# Mutating a minibinder against a retroviral-like aspartic protease

The target is a retroviral-like aspartic protease family protein from the PVC group.

Target sequence: MVRMVAEMGEIRVDVTLSNAVDEGIARRGGMSMEEVRQDTVEAIVDTGAVRSCIPAALAQKLGLEVTERMSVELADGNSQVVGLTEPIRFQLLDRSTTEQAWVLGNEVLIGQTVLETTDLLADCGNQRLIPNPEHPDGPVLKVKSVIGGL

Starting binder sequence: MKLSKKFNSSSDKIIYEIVRDYFEDIIEHGAFSRRAILRMIKAYSKNFKKKMKKNGISSEDIIDFIKRNNDDYDIILDYVKEILRLR

Modelled complex:
């Protein structure tokens, strides 16, 4: 009943976001792991978005520089110039992937590419992400239109 | 990311492991800017060279390995030369 009244079906998940440049340096002994800029926040799963988004304040906190600026079309049809971050490691549900994100909005949005790479499914009925039940031993990425004989 | 050729010697395996350990994220993730890569390699170049010395690997050995496998490693050649201060 509550889900039908709320109509949102919004899925929220804790995600740890880490500066991937800092992590690369730390993994190779160029700084301590405690110096890696990272933060754990509650994110919204947005299956309508291809690429994830993070707020500007969080990008600044994590020391993520913008690699380029691009025009994106918003849902209302208007265009906005937004920044694309340096790589971010997304950690959620004991899985991780490293991707760039749009600097946009006031909350972290987890997009389709993070879900695909981590092999997580949206269970909208229970308002949570779950590991893909078809892959009980961990993430499996499907290669669409596999070019046989490579 | 995999090598397209089999290793020619036991040194090639060691060189591959060093290159993988220090450059796999740069090779596999094309989103690092040149500025970010230069910051990364500057921060760990001492450790990279120490690993080479520990394993008896010369600058020529690593450069030759990268050139023999350039389909996979061409993007790091100039960065490796920068670490080794080669022209």
């Amino acid at each position: 009943m509550v889900r039908m009244v709320a109509e949102m079906g919004e899925i929220r998940v804790d995600v740890t976001l880490s500066n991937a440049v800092d992590e690369g340096i730390a993994r190779r002994g160029g700084m301590s792991m405690e110096e890696v800029r990272q933060d754990t926040v509650e994110a919204i799963v947005d299956t309508g978005a291809v690429r994830s988004c993070i707020p500007a304040a969080l990008a600044q906190k994590l020391g993520l520089e913008v690699t380029e600026r691009m025009s994106v079309e918003l849902a209302d049809g208007n265009s906005q110039v937004v920044g694309l971050t340096e790589p971010i490691r997304f950690q959620l549900l004991d899985r991780s992937t490293t991707e760039q994100a749009w600097v946009l909005g006031n909350e972290v949005l987890i997009g389709q590419t993070v879900l695909e790479t981590t092999d997580l499914l949206a269970d909208c009925g229970n308002q949570r992400l779950i590991p893909n039940p078809e892959h009980p031993d961990g993430p499996v990425l499907k290669v669409k239109s596999v070019i046989g004989g490579l | 990311m995999k090598l397209s050729k089999k290793f020619n010697s036991s040194s090639d395996k060691i060189i591959y492991e060093i290159v993988r350990d220090y450059f796999e994220d740069i090779i596999e993730h094309g989103a690092f800017s040149r500025r970010a890569i230069l910051r990364m390699i500057k921060a760990y170049s001492k450790n990279f060279k120490k690993k080479m010395k520990k394993n008896g690997i010369s600058s020529e050995d690593i450069i030759d390995f990268i050139k023999r496998n350039n389909d996979d490693y061409d993007i790091i050649l100039d960065y490796v030369k920068e670490i080794l201060r080669l022209r």

All structures and binding effects described here are computed, not measured.

## The loop between helices 1 and 2

Q: In step 1, is mutating the starting binder by A31->L + F32->L likely to harm binding?

A: Yes, it is likely harmful. Binder F32 rests against target A20, V21 and P87, whereas L32 reaches only P87. Binder L31 touches target Q100, as the alanine does. The binder shifts, its S33 gaining a hydrogen bond to target E65 and its M40 losing target G24. Leucine may be too small to span the ring's nonpolar patch. The starting design remains the current lead.

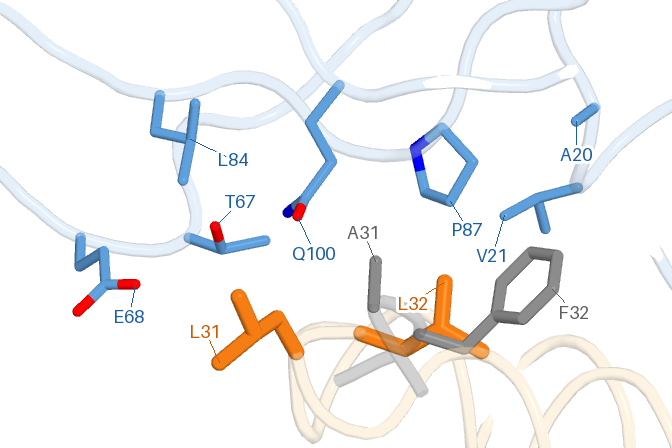
A31->L + F32->L near target A20, V21, P87 and Q100, with old side chains in gray, new ones in orange and target residues in blue. Dashes in these pictures mark polar contacts in a single prediction; the discussion ignores those that don't recur across predictions.

Q: In step 2, how would you describe the impact of A31->I + F32->S on binding?

A: Strongly negative, most likely. No reliable bound arrangement emerges, so there are no new contacts to examine. A small, polar serine seems a poor substitute for the binder's ring against target A20, V21 and P87, though this pair cannot separate the two mutations. Neither is kept.

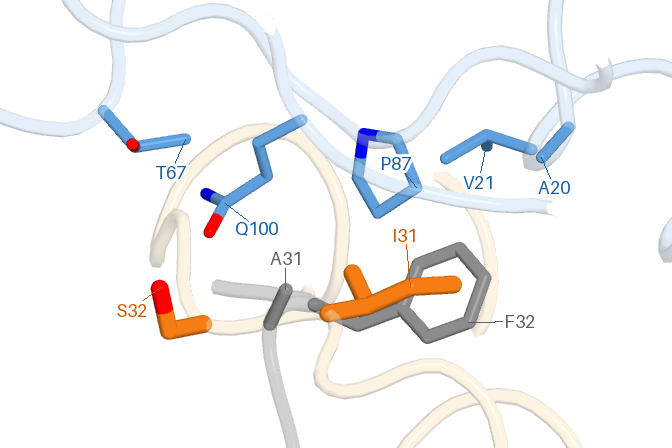
A31->I + F32->S, shown with target A20, V21, P87 and Q100.

Q: In step 3, might the S10->P + A31->I variant be expected to bind more poorly?

A: No; it should bind better. Binder position 31 trades its contact with target Q100 for packing against P87 and T98, surfaces that suit a branched, nonpolar side chain. The binder shifts, and its R39 stops packing against target I25. Binder position 10, in helix 1, has no lasting contact before or after. The new packing is a plausible source of the gain, and it casts suspicion on the serine in step 2, but the proline may contribute too. This variant becomes the current lead.

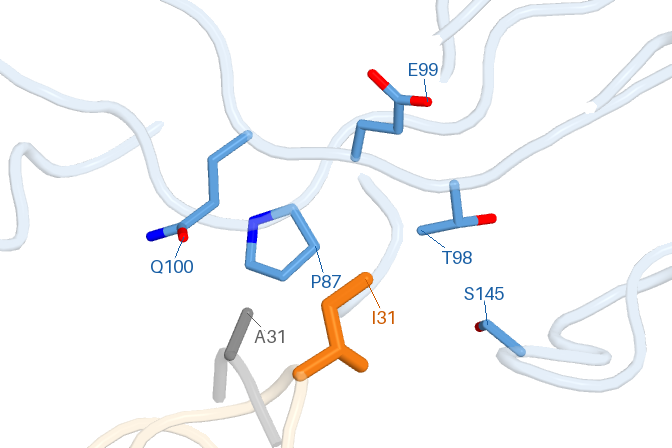
A31->I beside target P87, T98, E99 and Q100.

## The helices and the loop they flank

Q: In step 4, is F23->V + D25->E favourable or unfavourable for binding?

A: Very unfavourable, by prediction. In the current lead's first helix, F23 only grazes target R28, while D25 forms salt bridges with target R27 and R28. The variant cannot be placed on the target with confidence. Glutamate keeps the charge but adds length, and valine removes bulk that may support the binder's fold. Either could be responsible, and both are dropped.

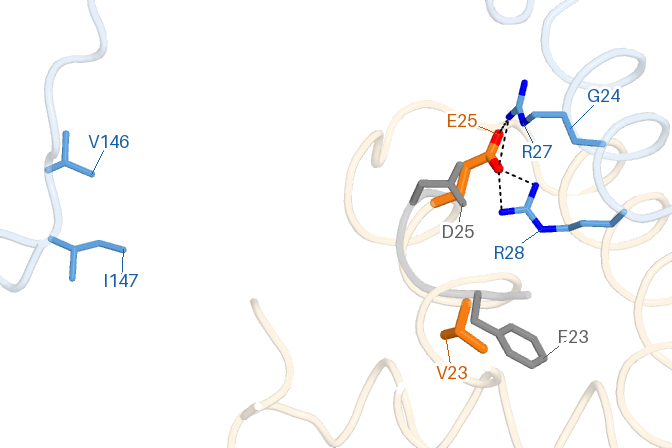
F23->V + D25->E near target G24, R27 and R28.

Q: In step 5, is the binder improved by I31->A + F32->I?

A: It appears not; predicted binding worsens greatly. Binder A31 merely brushes the target where isoleucine sits against P87 and T98, and binder I32 holds P87 but loses A20 and V21. The binder moves, gaining contacts through H29 and S33 while its Y22 and N47 each lose a hydrogen bond. Shrinking both loop side chains probably costs more packing than the new contacts repay. The current lead stands.

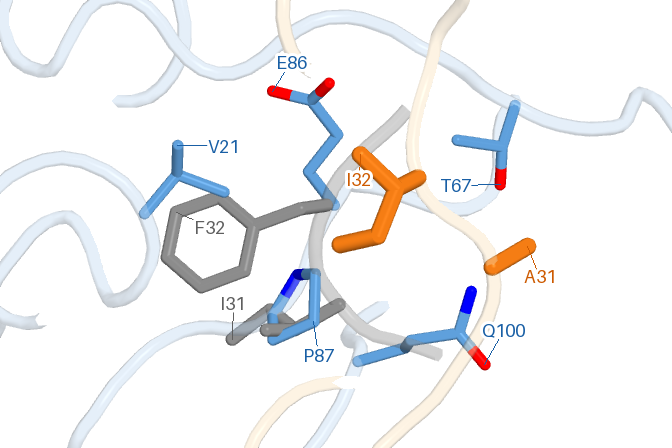
I31->A + F32->I near target V21, E86 and P87, with the old binder laid onto the new pose.

Q: In step 6, does N47->A + I62->V compromise recognition of the target?

A: No, recognition is predicted to improve. Binder N47, in helix 2, hydrogen-bonds to the backbone of target R28 and G29 and lies against G29. Alanine keeps only the packing. Binder position 62, in helix 3, makes no regular contact in either form. Binder Y22 also loses its backbone hydrogen bond to target R28, and binder D25 its salt bridge to target R27.

These losses do not explain the gain. Alanine's preference for helices might help, but neither mutation is tested alone. Both pass into the current lead.

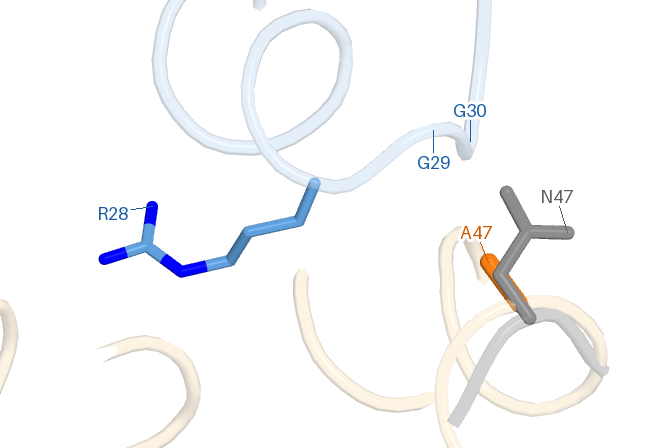
N47->A beside target R28, G29 and G30.

## Around target R28 and E65

Q: In step 7, is Y22->L + R35->K likely to be harmful to binding?

A: Yes, likely very harmful. In the current lead, Y22 lies against target R28 and R35 forms a salt bridge with target E65. With the mutations, no dependable complex is found. Leucine lacks the flat face a ring offers to arginine, and lysine keeps the positive charge with less reach and fewer hydrogen-bond donors. Either might matter, and the pair is discarded.

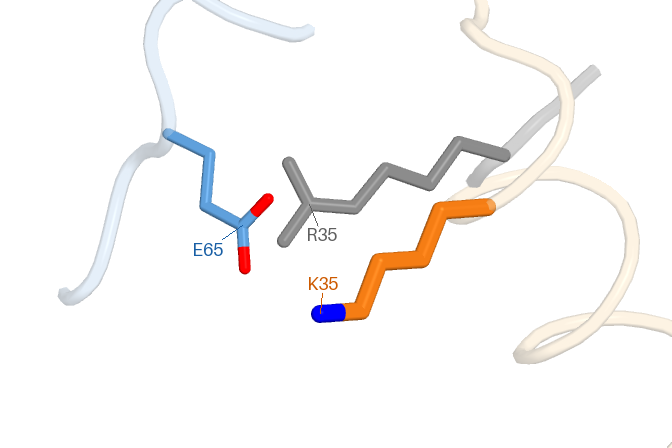
R35->K near target E65, with the variant laid onto the earlier design's pose.

Q: In step 8, how would you describe the impact of I26->T + Y44->H on binding?

A: Severely negative, most likely. Binder I26, in helix 1, has only a glancing contact with target R28, while Y44 presses against it from helix 2. The variant's position on the target is uncertain. Both replacements are smaller and more polar, which could weaken the surface around R28 or the packing between the binder's helices. The current lead is unchanged.

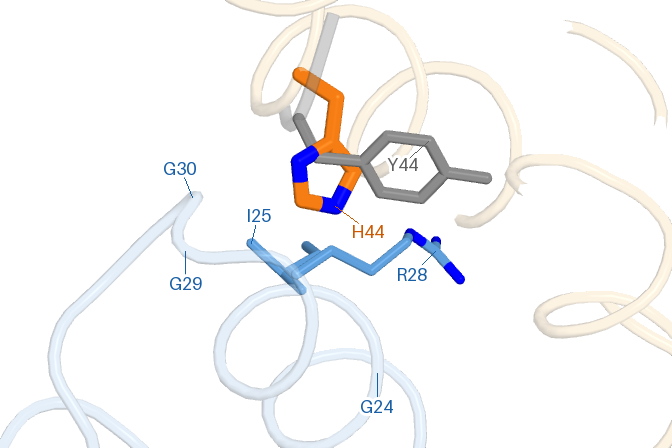
Y44->H near target G24, I25, R28 and G29.

Q: In step 9, might the F32->Q + R35->N variant be expected to bind more poorly?

A: Yes, much poorer binding is expected, and no convincing docked structure appears. Glutamine replaces the binder ring that covers target A20, V21 and P87 with a polar amide. The short, neutral asparagine cannot reproduce the salt bridge to target E65. Two different interactions are put at risk together, and neither mutation is retained.

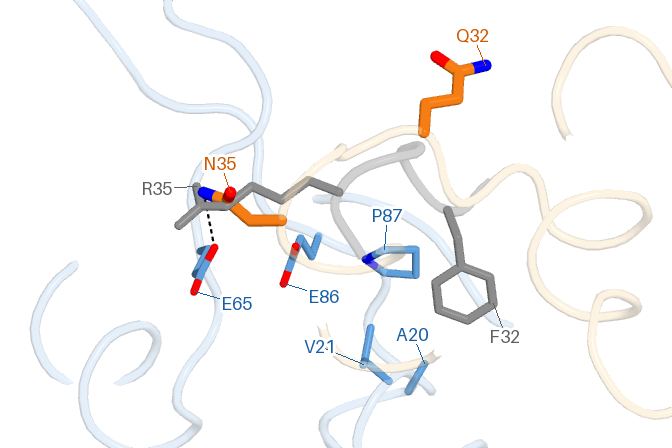
F32->Q + R35->N, shown with target A20, V21, E65 and P87.

Q: In step 10, is Y22->F + A43->Y favourable or unfavourable for binding?

A: The prediction is strongly unfavourable, with no trustworthy placement of the binder. Phenylalanine preserves the ring that meets target R28 and removes only its hydroxyl. Binder A43, in helix 2, sits against target I25, where a tyrosine may well not fit. Crowding is a reasonable guess, although the lost hydroxyl cannot be ruled out. The current lead stays.

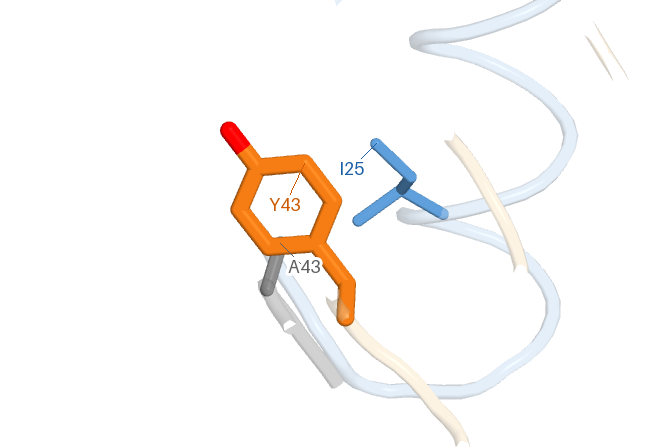
A43->Y next to target I25.

Q: In step 11, is the binder improved by Y22->E + Y44->F?

A: It appears not; modelled binding is far worse. Both binder tyrosines lie against target R28, but their replacements scarcely reach it, and the glutamate forms no salt bridge there. As the binder shifts, its I31 loses target P87, its F32 loses target A20, and its R39 loses a salt bridge to target E65. New contacts from binder D25, H29 and A36 evidently do not compensate. The tyrosines may help seat the whole interface, and both are kept.

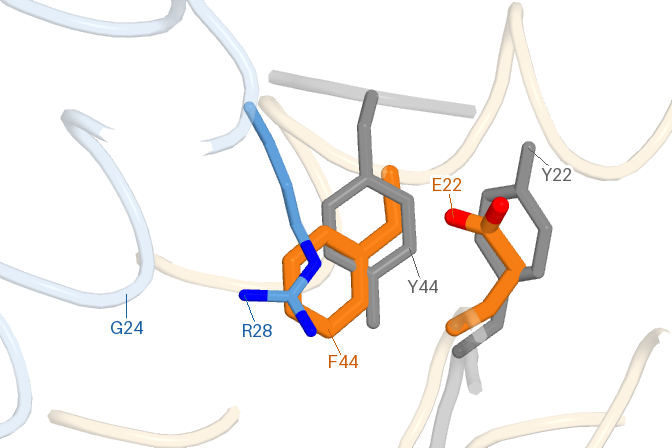
Y22->E + Y44->F near target G24 and R28, with the old binder laid onto the new pose.

## The loop, helix 2 and outlying positions

Q: In step 12, does F32->V + L86->K compromise recognition of the target?

A: Yes, predicted recognition is badly compromised. Like leucine and isoleucine before it, binder V32 keeps target P87 but misses A20 and V21. Binder position 86 has no persistent contact either way. In the altered pose, binder D25 and H29 gain contacts, while M40 and A47 lose target G24 and G29, respectively. The recurring pattern points toward the missing ring, and the variant is set aside.

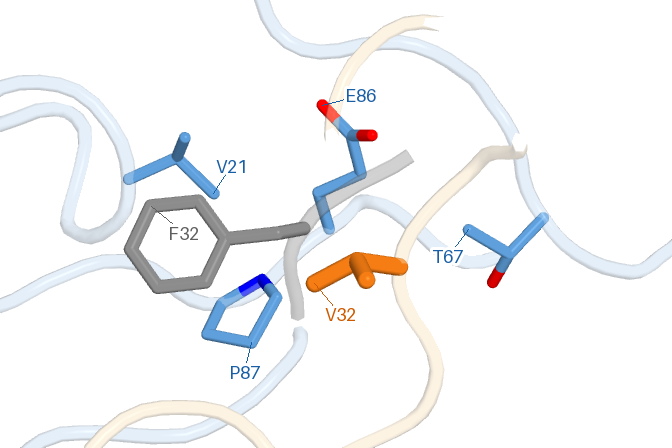
F32->V near target V21, E86 and P87, with the old binder laid onto the new pose.

Q: In step 13, is S11->K + Y16->D likely to be harmful to binding?

A: Yes, it is likely harmful. Neither of these helix 1 positions holds a contact with the target, before or after. Elsewhere, binder Y22, D25 and I31 gain contacts, while R39 loses its bridge to target E65 and A47 leaves target G29. The contacts give no clear explanation, though aspartate's poor fit in helices could have an indirect effect. The current lead remains.

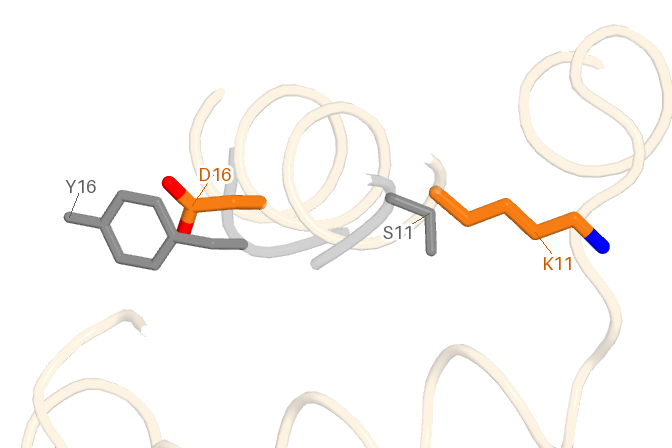
S11->K + Y16->D, with no target residue close enough to be drawn.

Q: In step 14, how would you describe the impact of R35->A + A47->R on binding?

A: Negative, most likely. Binder A35 gives up the salt bridge to target E65, and binder R39 loses its own as well. Binder R47 keeps the packing against target G29 and adds a hydrogen bond to its backbone, while binder Y22 and I31 also gain contacts. The lost charge pairs may outweigh these additions, so far as a double mutation can tell us. Neither is carried forward.

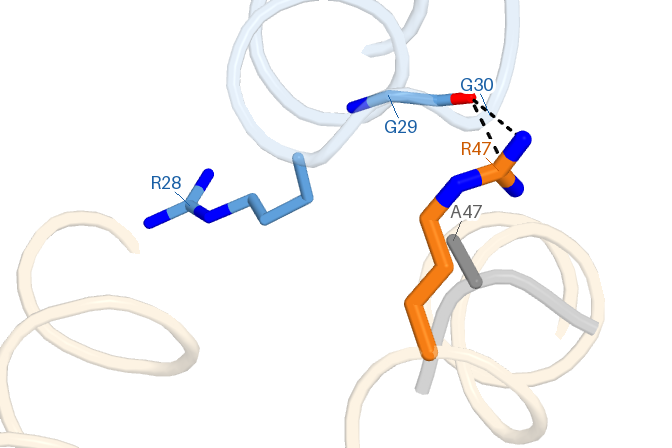
A47->R beside target R28, G29 and G30.

Q: In step 15, might the F32->L + Y44->W variant be expected to bind more poorly?

A: Yes, far poorer binding is expected. Binder L32 again reaches target P87 without A20 or V21, while W44 still meets target R28. The binder shifts, gaining contacts through D25, I31 and R35, but losing those from R39 to target E65 and from A47 to target G29. The drop is larger than with L32 in step 1, perhaps because of tryptophan's bulk, though the other residues differ too. The current lead holds.

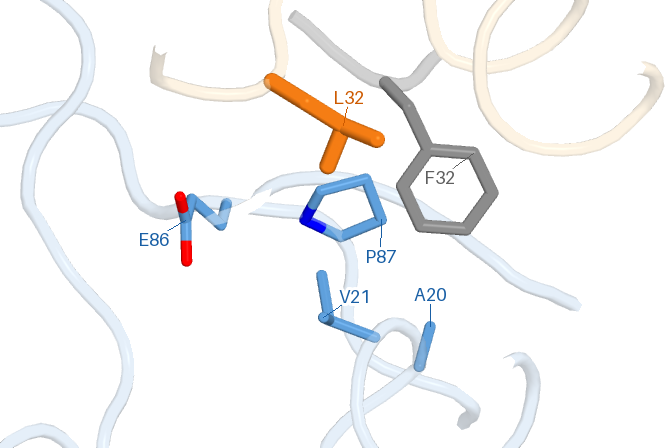
F32->L near target A20, V21, E86 and P87.

Q: In step 16, is S33->D + A43->G favourable or unfavourable for binding?

A: It is predicted to be favourable. Binder S33, in the loop, hydrogen-bonds to target E86, whereas D33 just skims target T67. Binder G43 trades alanine's packing against target I25 for faint contact with I25 and G30. Meanwhile, binder R35 gains a hydrogen bond to the backbone of target V66. Removing a methyl group might let helix 2 settle more comfortably, but the contacts do not show which mutation helps. Both enter the current lead.

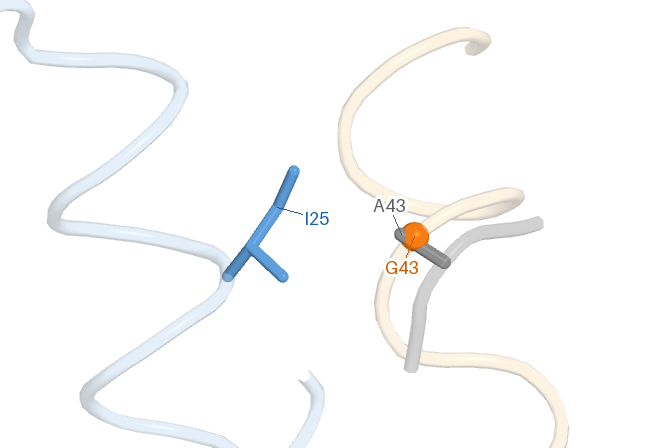
A43->G next to target I25.

## The resulting complex

The best design overall carries S10->P + A31->I + S33->D + A43->G + N47->A + I62->V, from steps 3, 6 and 16. It is predicted to bind far better than the starting design, and its interface is modelled with confidence.

Final binder sequence: MKLSKKFNSPSDKIIYEIVRDYFEDIIEHGIFDRRAILRMIKGYSKAFKKKMKKNGISSEDVIDFIKRNNDDYDIILDYVKEILRLR

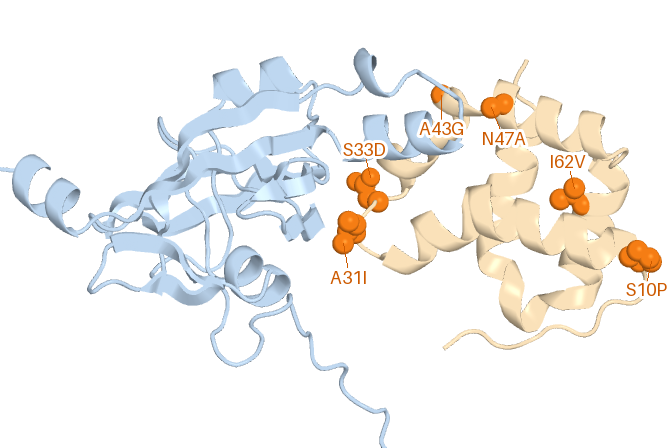
The whole final complex, with the target in pale blue, the binder in pale orange and side chains that differ from the start as orange spheres.

## What this target wants

The predictions favour nonpolar bulk in the binder's loop: phenylalanine at 32 to span target A20, V21 and P87, and isoleucine at 31 against target P87 and T98. Every variant replacing F32 fares worse, although each also carries a second mutation.

Around target R28, they favour tyrosines at binder positions 22 and 44. Even other aromatic residues fare poorly in the pairs tried. Binder D21, with its backbone hydrogen bond to R28, and M40, lying against target V21, G24 and I25, also support the interface, but neither is varied.

The target's acidic patch appears to suit arginines. Binder R35 pairs with target E65 and hydrogen-bonds to the V66 backbone, while binder R39 bridges to target E65 and E86. At binder positions 43 and 47, facing target I25 and G29, small side chains are favoured.

The predictions argue against smaller or polar residues at binder position 32, bulk at 43, and loss of the charge pairs with target E65. They also caution against treating distant positions as free to change, or added hydrogen bonds as a sure gain.